Side-chain changes in a nanobody designed against a DUF1918 domain-containing protein

The nanobody covered a surface of the DUF1918 domain-containing protein formed by β-strands and adjoining loops, where hydrophobic side chains lay among polar groups and exposed backbone. All structures were generated computationally, and the effects on binding were predicted from them rather than measured.

Target sequence: MRATVGDQLVQHGRVVGQHDKVGEIVEILGQEGHPPYRVRFEDGHEGLCSPGPDTEIRHKDTAR

Starting nanobody: QVQLQESGGGLVAAGGSLRLSCAASGNTSSIAFMGWYRQAPGKERELVASISSGGYTEYADSVKGRFTISRDNAKNTVYLAMASLKPEDTAVYYCAAADIGAFDFDPRNPADWDYWGQGTQVTVSS

Modelled complex:
Amino acid sequence: MRATVGDQLVQHGRVVGQHDKVGEIVEILGQEGHPPYRVRFEDGHEGLCSPGPDTEIRHKDTAR
Amino acid sequence: QVQLQESGGGLVAAGGSLRLSCAASGNTSSIAFMGWYRQAPGKERELVASISSGGYTEYADSVKGRFTISRDNAKNTVYLAMASLKPEDTAVYYCAAADIGAFDFDPRNPADWDYWGQGTQVTVSS
């Protein structure tokens, strides 16, 4: 997985009614865009992310 | 499932050096982070150092410049080279590992780690 600062990571909910978790990449800690990423979450705290297969990248440069 | 086995602990004089090793076995391809924690009598378990599979490291302030974490991916082994040891470093040292897929991982939070070793005693005499 390759990402840039400003991209969003989305981890989809595992059960019906569970909301997606969303975070913005604020730092790339791996080489060449690879994990781990430092991520800022909706409540403002930061944590590390090593994305699994259920995690989607939403690049900031798309209209979506 | 992952199993972790520490080695290299022992008694050492202040100013001395030790190298701890932790071998991981089982489904090790899923491991994204490994690290070392320590716990002295009467104190809470604390992070010493962590390393990602790609080599990103973090250290406790108290060990920066004295301890070095490293990882041999071919052997699924993490090392802690400890130098300039002080009596305050006396503790049981635990190896820990965390799987890929963590969305909000804090290396300083023991609850975020998935696997733990049984610990190895390091005693630094003055």

In the binder's CDR3, Phe103 rested on a target patch comprising Leu9, Val10, Gln11, Lys21, Val22, Phe41, Cys49 and Thr55, while the flanking backbone hydrogen-bonded to target Leu48 and Ser50. CDR1 and CDR2 met the target around Pro36. Each step changed the reference, meaning the best design up to that point. Throughout, changed residues belong to the binder and their contact partners to the target.

Step 1. Met34→Thr changed a CDR1 residue with no persistent target contact, and Ile100→Asp a CDR3 residue that grazed Ser50 and Pro51. The pair was predicted to stabilize the complex and became the reference. Asp100 hydrogen-bonded to Ser50 while Thr34 stayed out of contact, suggesting that a polar partner suited the serine, although neither change was tested alone.

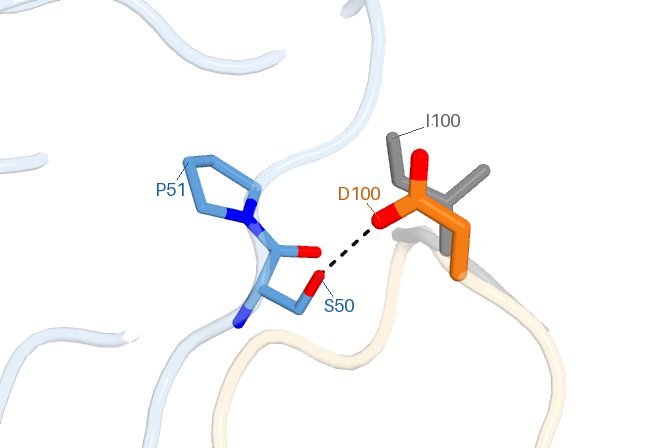
Ile100→Asp beside target Ser50 and Pro51, with the old side chain gray, the new one orange and target residues blue. Dashes in these pictures mark polar contacts in a single prediction; the description keeps to bonds found in a majority of the models.

Step 2. Ala32→Glu, Phe33→Trp and Asp104→Asn were combined. In CDR1, Ala32 had brushed Ser50 and Phe33 had lain against Pro36, Leu48 and Ser50; in CDR3, Asp104 had contacted Phe41 and hydrogen-bonded to His45. The set was predicted to be strongly deleterious and was discarded. No reliable binding orientation emerged, so added bulk and altered charge both remained possible causes.

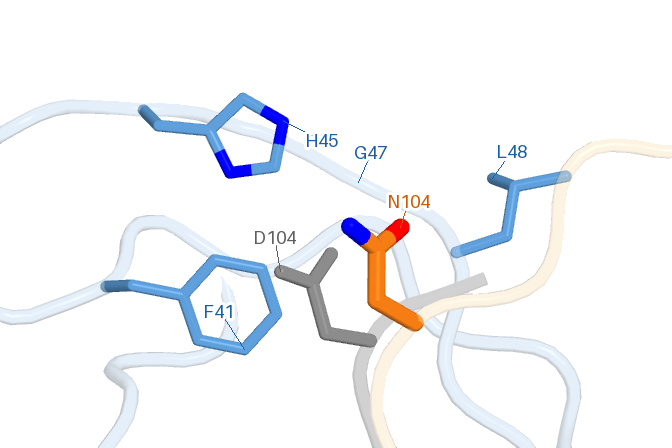
Asp104→Asn near target Phe41, His45 and Leu48.

Step 3. Ser52→Ala and Tyr56→Trp in CDR2 accompanied Phe103→Tyr. Ser52 had touched Pro36, Tyr56 had covered Leu29 and Pro36 and hydrogen-bonded to Arg38, and Phe103 had occupied its patch. Marked destabilization was predicted, and the reference stood. Ala52 kept Pro36, and Trp56 met Leu29 and Leu48. Tyr103 hydrogen-bonded to the backbone of Leu9, Lys21 and Gly23 but no longer packed against Val10, Val22 or Thr55. Target Arg38 lost both its bond to position 56 and a salt bridge with binder Glu58. These losses may have outweighed the new bonds.

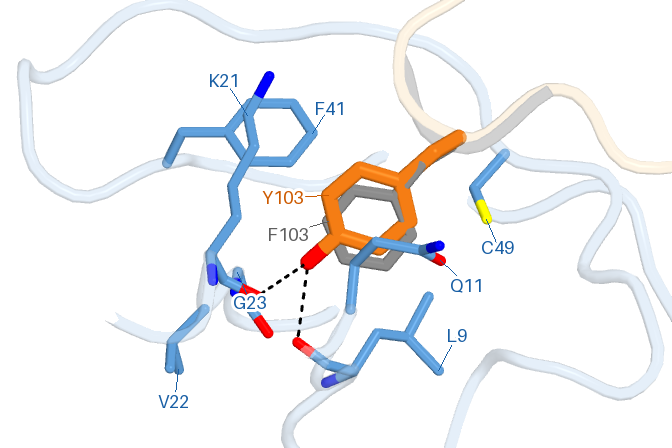
Phe103→Tyr among target Leu9, Lys21, Gly23 and Phe41.

Step 4. Tyr56→Leu replaced the ring contacting Leu29, Pro36 and Arg38, and Asp104→Leu the acid beside Phe41 and His45. The variant was predicted to destabilize the complex greatly and was dropped. It could not be placed with confidence, but leucine cannot form side-chain hydrogen bonds, which may have mattered at either site.

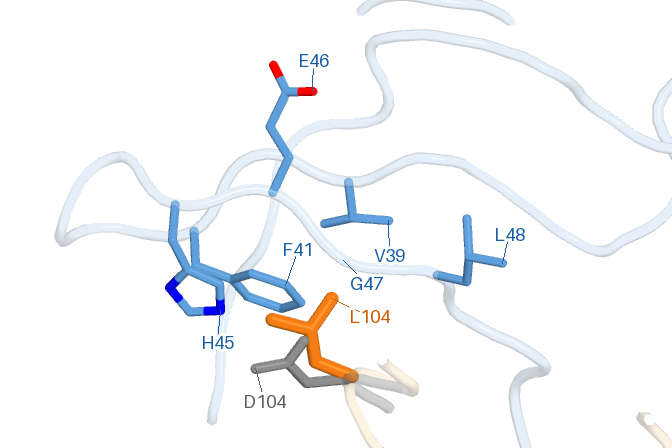
Asp104→Leu, overlaid on the reference pose, near target Phe41 and His45.

Step 5. Ala32→Thr, Phe103→Gln and Asp104→Lys altered, respectively, a glancing contact with Ser50, the ring on the Leu9 patch and the partner of Phe41 and His45. The predicted effect was severely deleterious, leaving the reference in place. The binding geometry was uncertain; losing a hydrophobic anchor and reversing the adjacent charge were plausible causes.

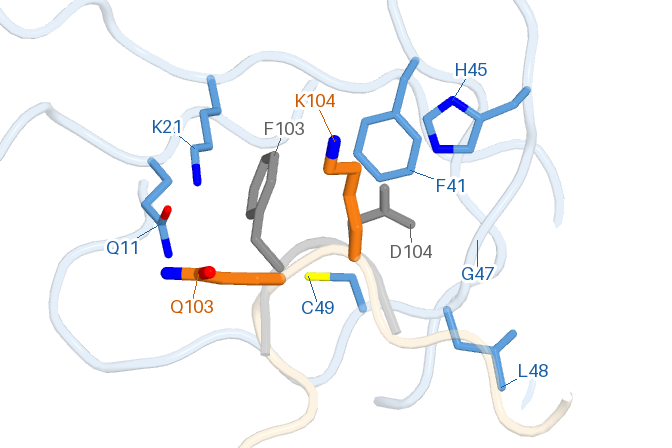
Phe103→Gln and Asp104→Lys, overlaid on the reference pose, near target Lys21, Phe41 and His45.

Step 6. Ser52→Tyr enlarged a residue touching Pro36, and Asp100→His replaced the hydrogen-bond partner of Ser50. Together they were predicted to be beneficial and were carried forward. Tyr52 spanned Pro35 and Pro36 and His100 preserved the bond, although binder Phe33 lost its packing against Ser50. Aromatic rings often stack well on proline, which may have contributed, but the two changes were not separated.

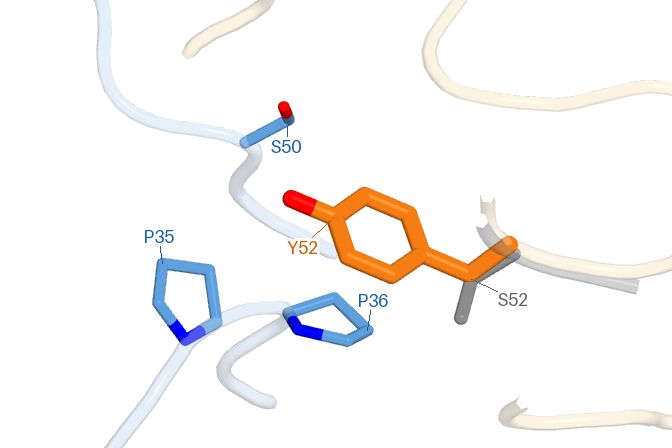
Ser52→Tyr beside target Pro35, Pro36 and Ser50.

Step 7. Tyr56→Leu, Phe103→Arg and Asp104→Ser changed the residues lying on Leu29 and Pro36, on the Leu9 patch, and on Phe41 and His45. A large predicted destabilization ruled the set out. Leu56 retained only Pro36, Arg103 merely skimmed Phe41, Leu48 and Cys49, and binder Ala102 lost its backbone bond to Ser50. Ser104 kept the aspartate's contacts. Poor filling of the patch was a likely cost, which new packing elsewhere on Val22, Ser50 and Gly52 apparently did not offset.

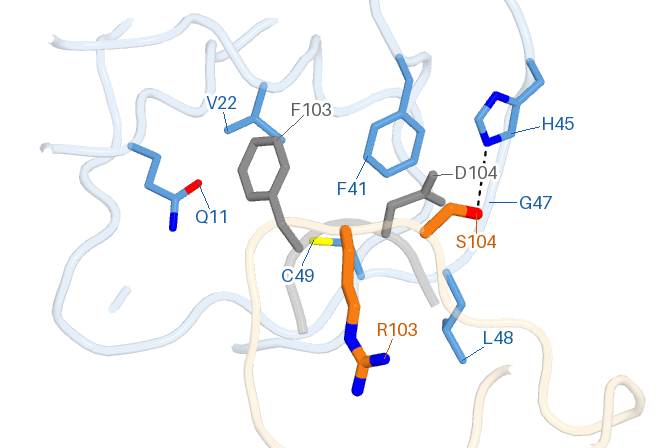
Phe103→Arg and Asp104→Ser near target Phe41, His45 and Cys49.

Step 8. His100→Pro and Gly101→Lys replaced CDR3 residues that both hydrogen-bonded to Ser50, the glycine through its backbone. They were predicted to be highly deleterious and were not kept. No dependable pose was found. Proline restricts the backbone and lysine needs far more room than glycine, so either could have disturbed the loop's close approach.

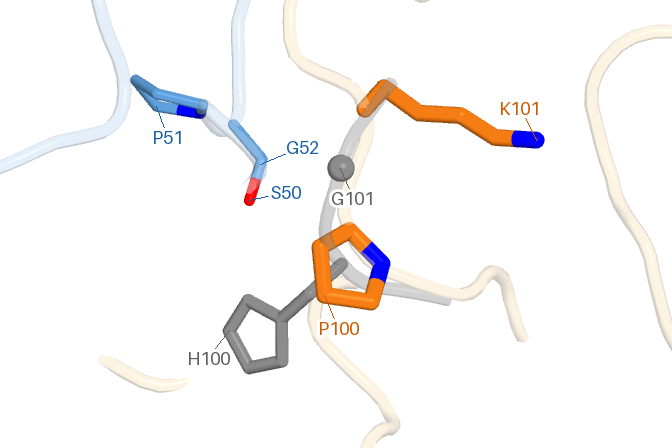
His100→Pro and Gly101→Lys, overlaid on the reference pose, beside target Ser50, Pro51 and Gly52.

Step 9. Tyr56→Trp, Ala102→Pro and Phe103→Ile were made together. Tyr56 had covered Leu29 and Pro36, Ala102 had bonded to the Ser50 backbone, and Phe103 had filled the Leu9 patch. This combination was predicted to stabilize the complex and became the reference. Trp56 added Leu48, whereas Pro102, lacking an amide hydrogen, made only light contacts. Ile103 kept most of the patch and gained a backbone hydrogen bond to Gln11. Binder Tyr52 and His100 now packed against Ser50, with Tyr52 also hydrogen-bonding to it, and Asp104 formed a salt bridge with Lys21. A stiffer loop and broader CDR2 packing may have compensated for the lost backbone bond.

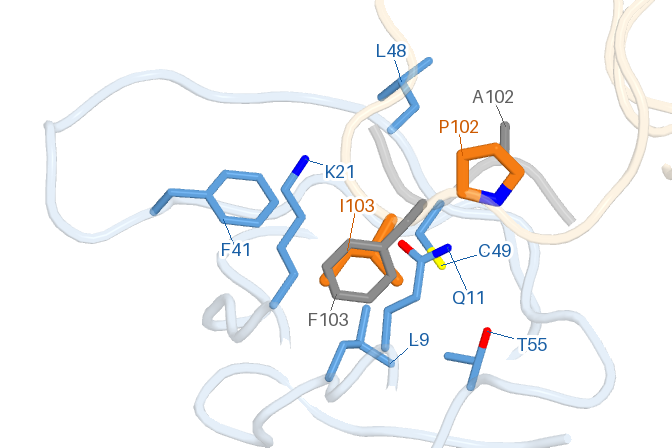
Phe103→Ile and Ala102→Pro among target Leu9, Gln11, Phe41 and Cys49.

Step 10. Ala32→Ile enlarged a residue at the fringe of Ser50, and Tyr52→Gln removed the ring engaging Pro35, Pro36 and Ser50. The complex was predicted to be much less stable, so the reference was retained. With no trustworthy pose, crowding at position 32 could not be distinguished from a poor fit of glutamine.

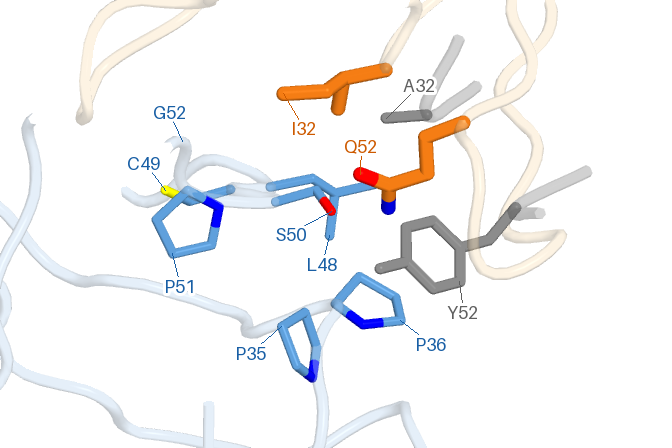
Tyr52→Gln and Ala32→Ile near target Pro35, Pro36 and Ser50.

Step 11. Phe33→His, Tyr52→Phe and Trp56→Ile changed the aromatic residues surrounding Pro36, which between them also reached Leu29, Pro35, Leu48 and Ser50. The changes were predicted to be strongly deleterious and were set aside. The nanobody had no well-defined placement, possibly because the hydrophobic surface offered to Pro36 and Leu48 had shrunk.

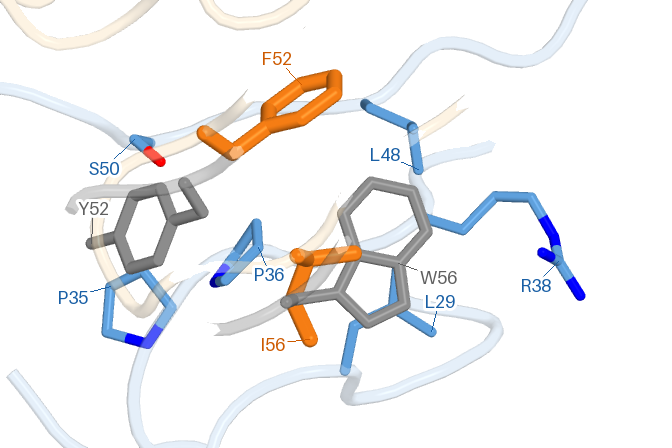
Trp56→Ile and Tyr52→Phe near target Leu29, Pro36 and Leu48.

Step 12. Phe33→Tyr, Tyr52→Asn and Asp104→Val were combined. Phe33 had touched Pro36 and Leu48; Tyr52 had engaged Pro35, Pro36 and Ser50; and Asp104 had paired with Lys21 beside Phe41. Substantial destabilization was predicted, and none was adopted. The nanobody took a different pose, with Tyr33 hydrogen-bonded to His45, Asn52 grazing Phe41 and His45, and Val104 against Arg38, Glu46, Gly47 and Leu48. The shift suggested that these side chains together no longer supported the original arrangement.

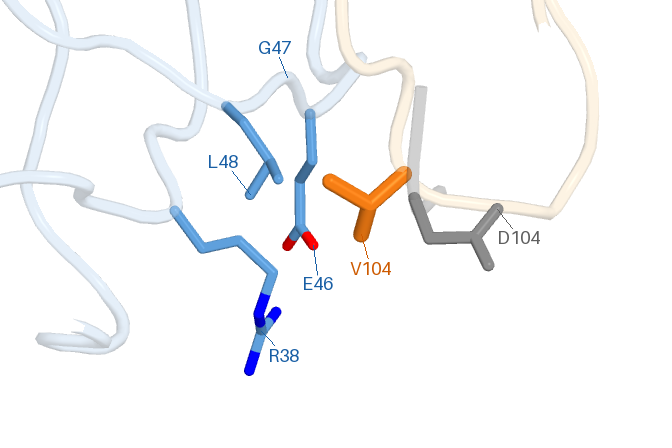
Asp104→Val near target Arg38, Glu46 and Leu48, with the reference binder overlaid on the variant's pose.

Step 13. Thr28→Ile changed a CDR1 residue without lasting target contact, and Tyr52→Ala removed the ring on Pro35, Pro36 and Ser50. The pair was predicted to be about neutral, and the reference stayed. Ala52 touched only Pro36, while binder Phe33 regained Ser50. That recovery may have compensated; in this setting, at least, the tyrosine appeared dispensable despite its contacts.

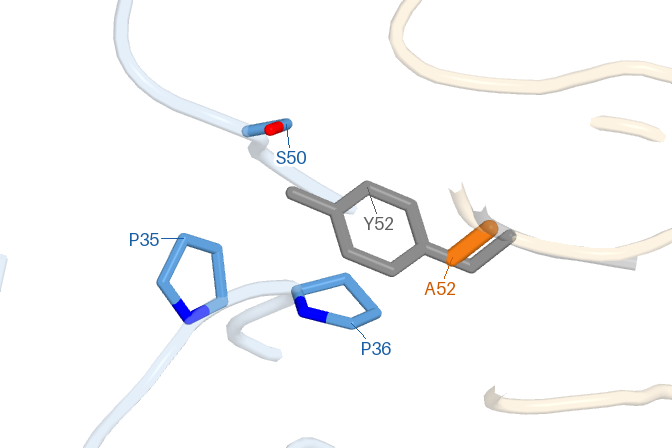
Tyr52→Ala beside target Pro35, Pro36 and Ser50.

Step 14. Ala111→Gly and Asp114→Asn altered CDR3 residues that made no consistent contact with the target. Predicted stability was essentially unchanged, and the variant was not adopted. Neither new residue engaged the target, which probably explained the tolerance.

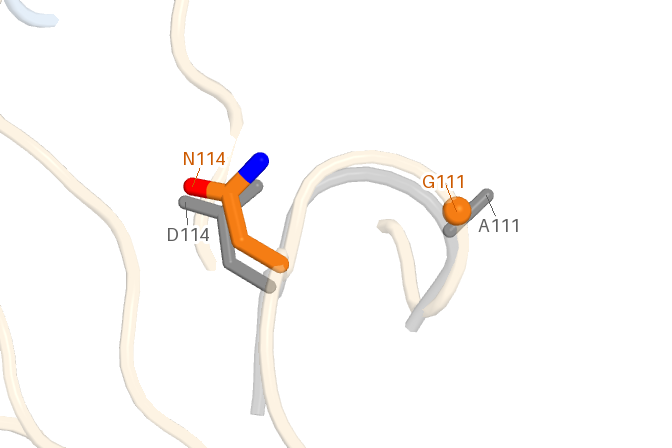
Ala111→Gly and Asp114→Asn, with no target residue near enough to be drawn.

Step 15. Phe33→Met and Pro107→Phe replaced CDR1 and CDR3 residues that both lay against Leu48, with Phe33 also touching Pro36. They were predicted to destabilize the complex severely and were rejected. No convincing pose resulted. Either losing the flat ring at position 33 or adding bulk at 107 could have spoiled the fit around Leu48.

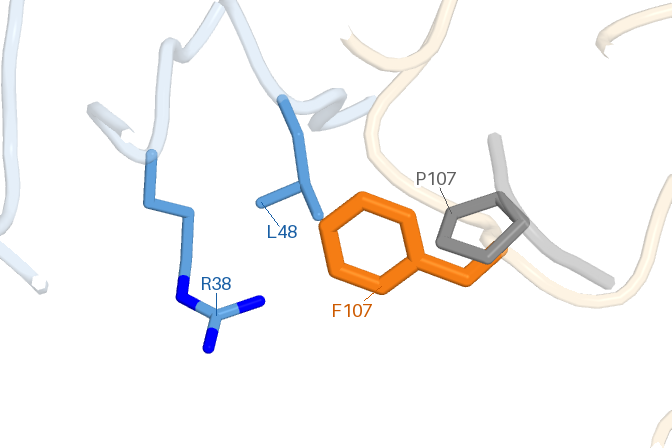
Pro107→Phe, overlaid on the reference pose, near target Arg38 and Leu48.

Step 16. Phe33→Ser, Tyr52→His and Asp104→Val changed two rings bordering Pro36 and the salt-bridge partner of Lys21. A strongly deleterious effect was predicted, and the reference held. The contacts could not be assigned reliably, although reduced hydrophobic packing and removal of the charge were reasonable explanations.

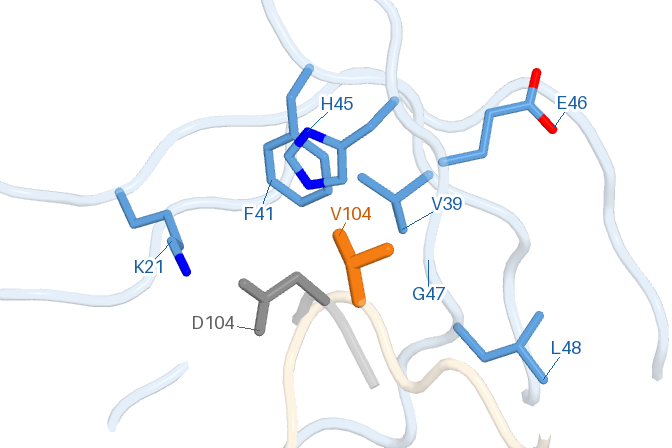
Asp104→Val, overlaid on the reference pose, near target Lys21, Phe41 and His45.

Step 17. Tyr52→Ser and Ile103→Phe restored two starting residues. Tyr52 had engaged Pro35, Pro36 and Ser50, and Ile103 had occupied the Leu9 patch and bonded to Gln11. The reversion was predicted to destabilize the complex greatly and was discarded. Ser52 touched only Pro36, and Phe103 covered the patch without the Gln11 bond. Binder Phe33 regained Ser50, but His100 lost its packing there, Gly101 its backbone bond to Thr55, and Asp104 its salt bridge. Since a small residue at position 52 had been tolerated in step 13, phenylalanine may have fitted poorly in the loop containing Pro102, although it was not tested alone.

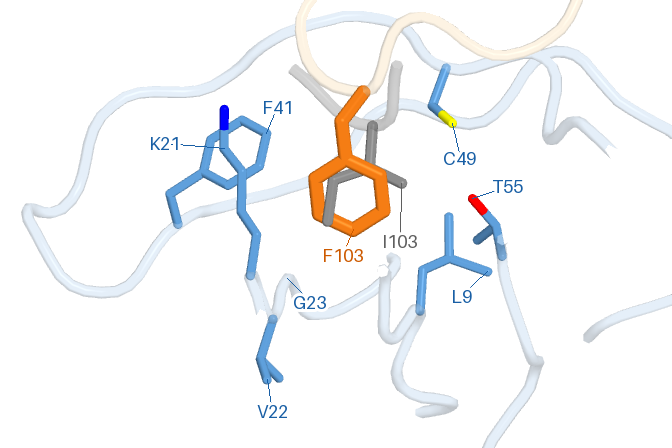
Ile103→Phe among target Leu9, Lys21, Val22 and Phe41.

The best design was that of step 9, which differed from the start by Met34→Thr, Ser52→Tyr, Tyr56→Trp, Ile100→His, Ala102→Pro and Phe103→Ile. Its interface was modelled with confidence, and its complex was predicted to be far more stable than the starting one.

Final nanobody: QVQLQESGGGLVAAGGSLRLSCAASGNTSSIAFTGWYRQAPGKERELVASIYSGGWTEYADSVKGRFTISRDNAKNTVYLAMASLKPEDTAVYYCAAADHGPIDFDPRNPADWDYWGQGTQVTVSS

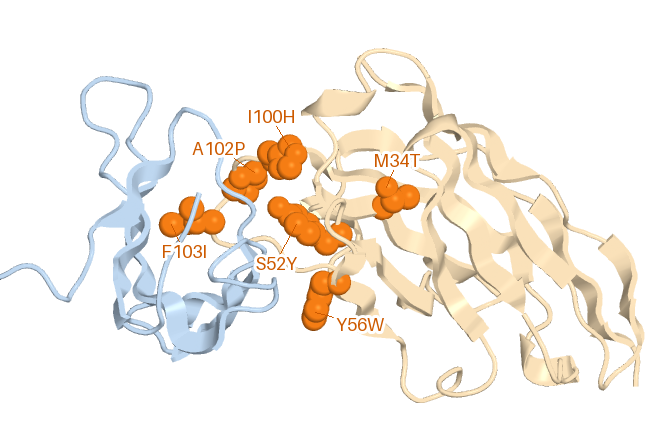
The final complex, with the target pale blue, the binder pale orange and side chains that differ from the start as orange spheres.

Overall, the predictions favored a CDR3 that paired the backbone of Gly101 and Phe105 with target Ser50 and Leu48 and placed a hydrophobic residue at position 103 on the patch around Leu9, Val22 and Phe41. Phenylalanine served there alongside Ala102, and isoleucine alongside Pro102. They also favored a hydrogen-bonding residue at position 100 facing Ser50, aspartate at 104 near Lys21, and the compact Pro107 against Leu48. Around target Pro36, the preferred design carried Phe33, Tyr52 and Trp56, although alanine was tolerated at 52.

The predictions disfavored combinations that put polar or charged groups at binder position 103, aliphatic residues at 56, or larger residues at 32, 101 or 107, as well as every combination that replaced Phe33 or Asp104. Because changes always came in groups, these preferences applied most securely to the combinations tested.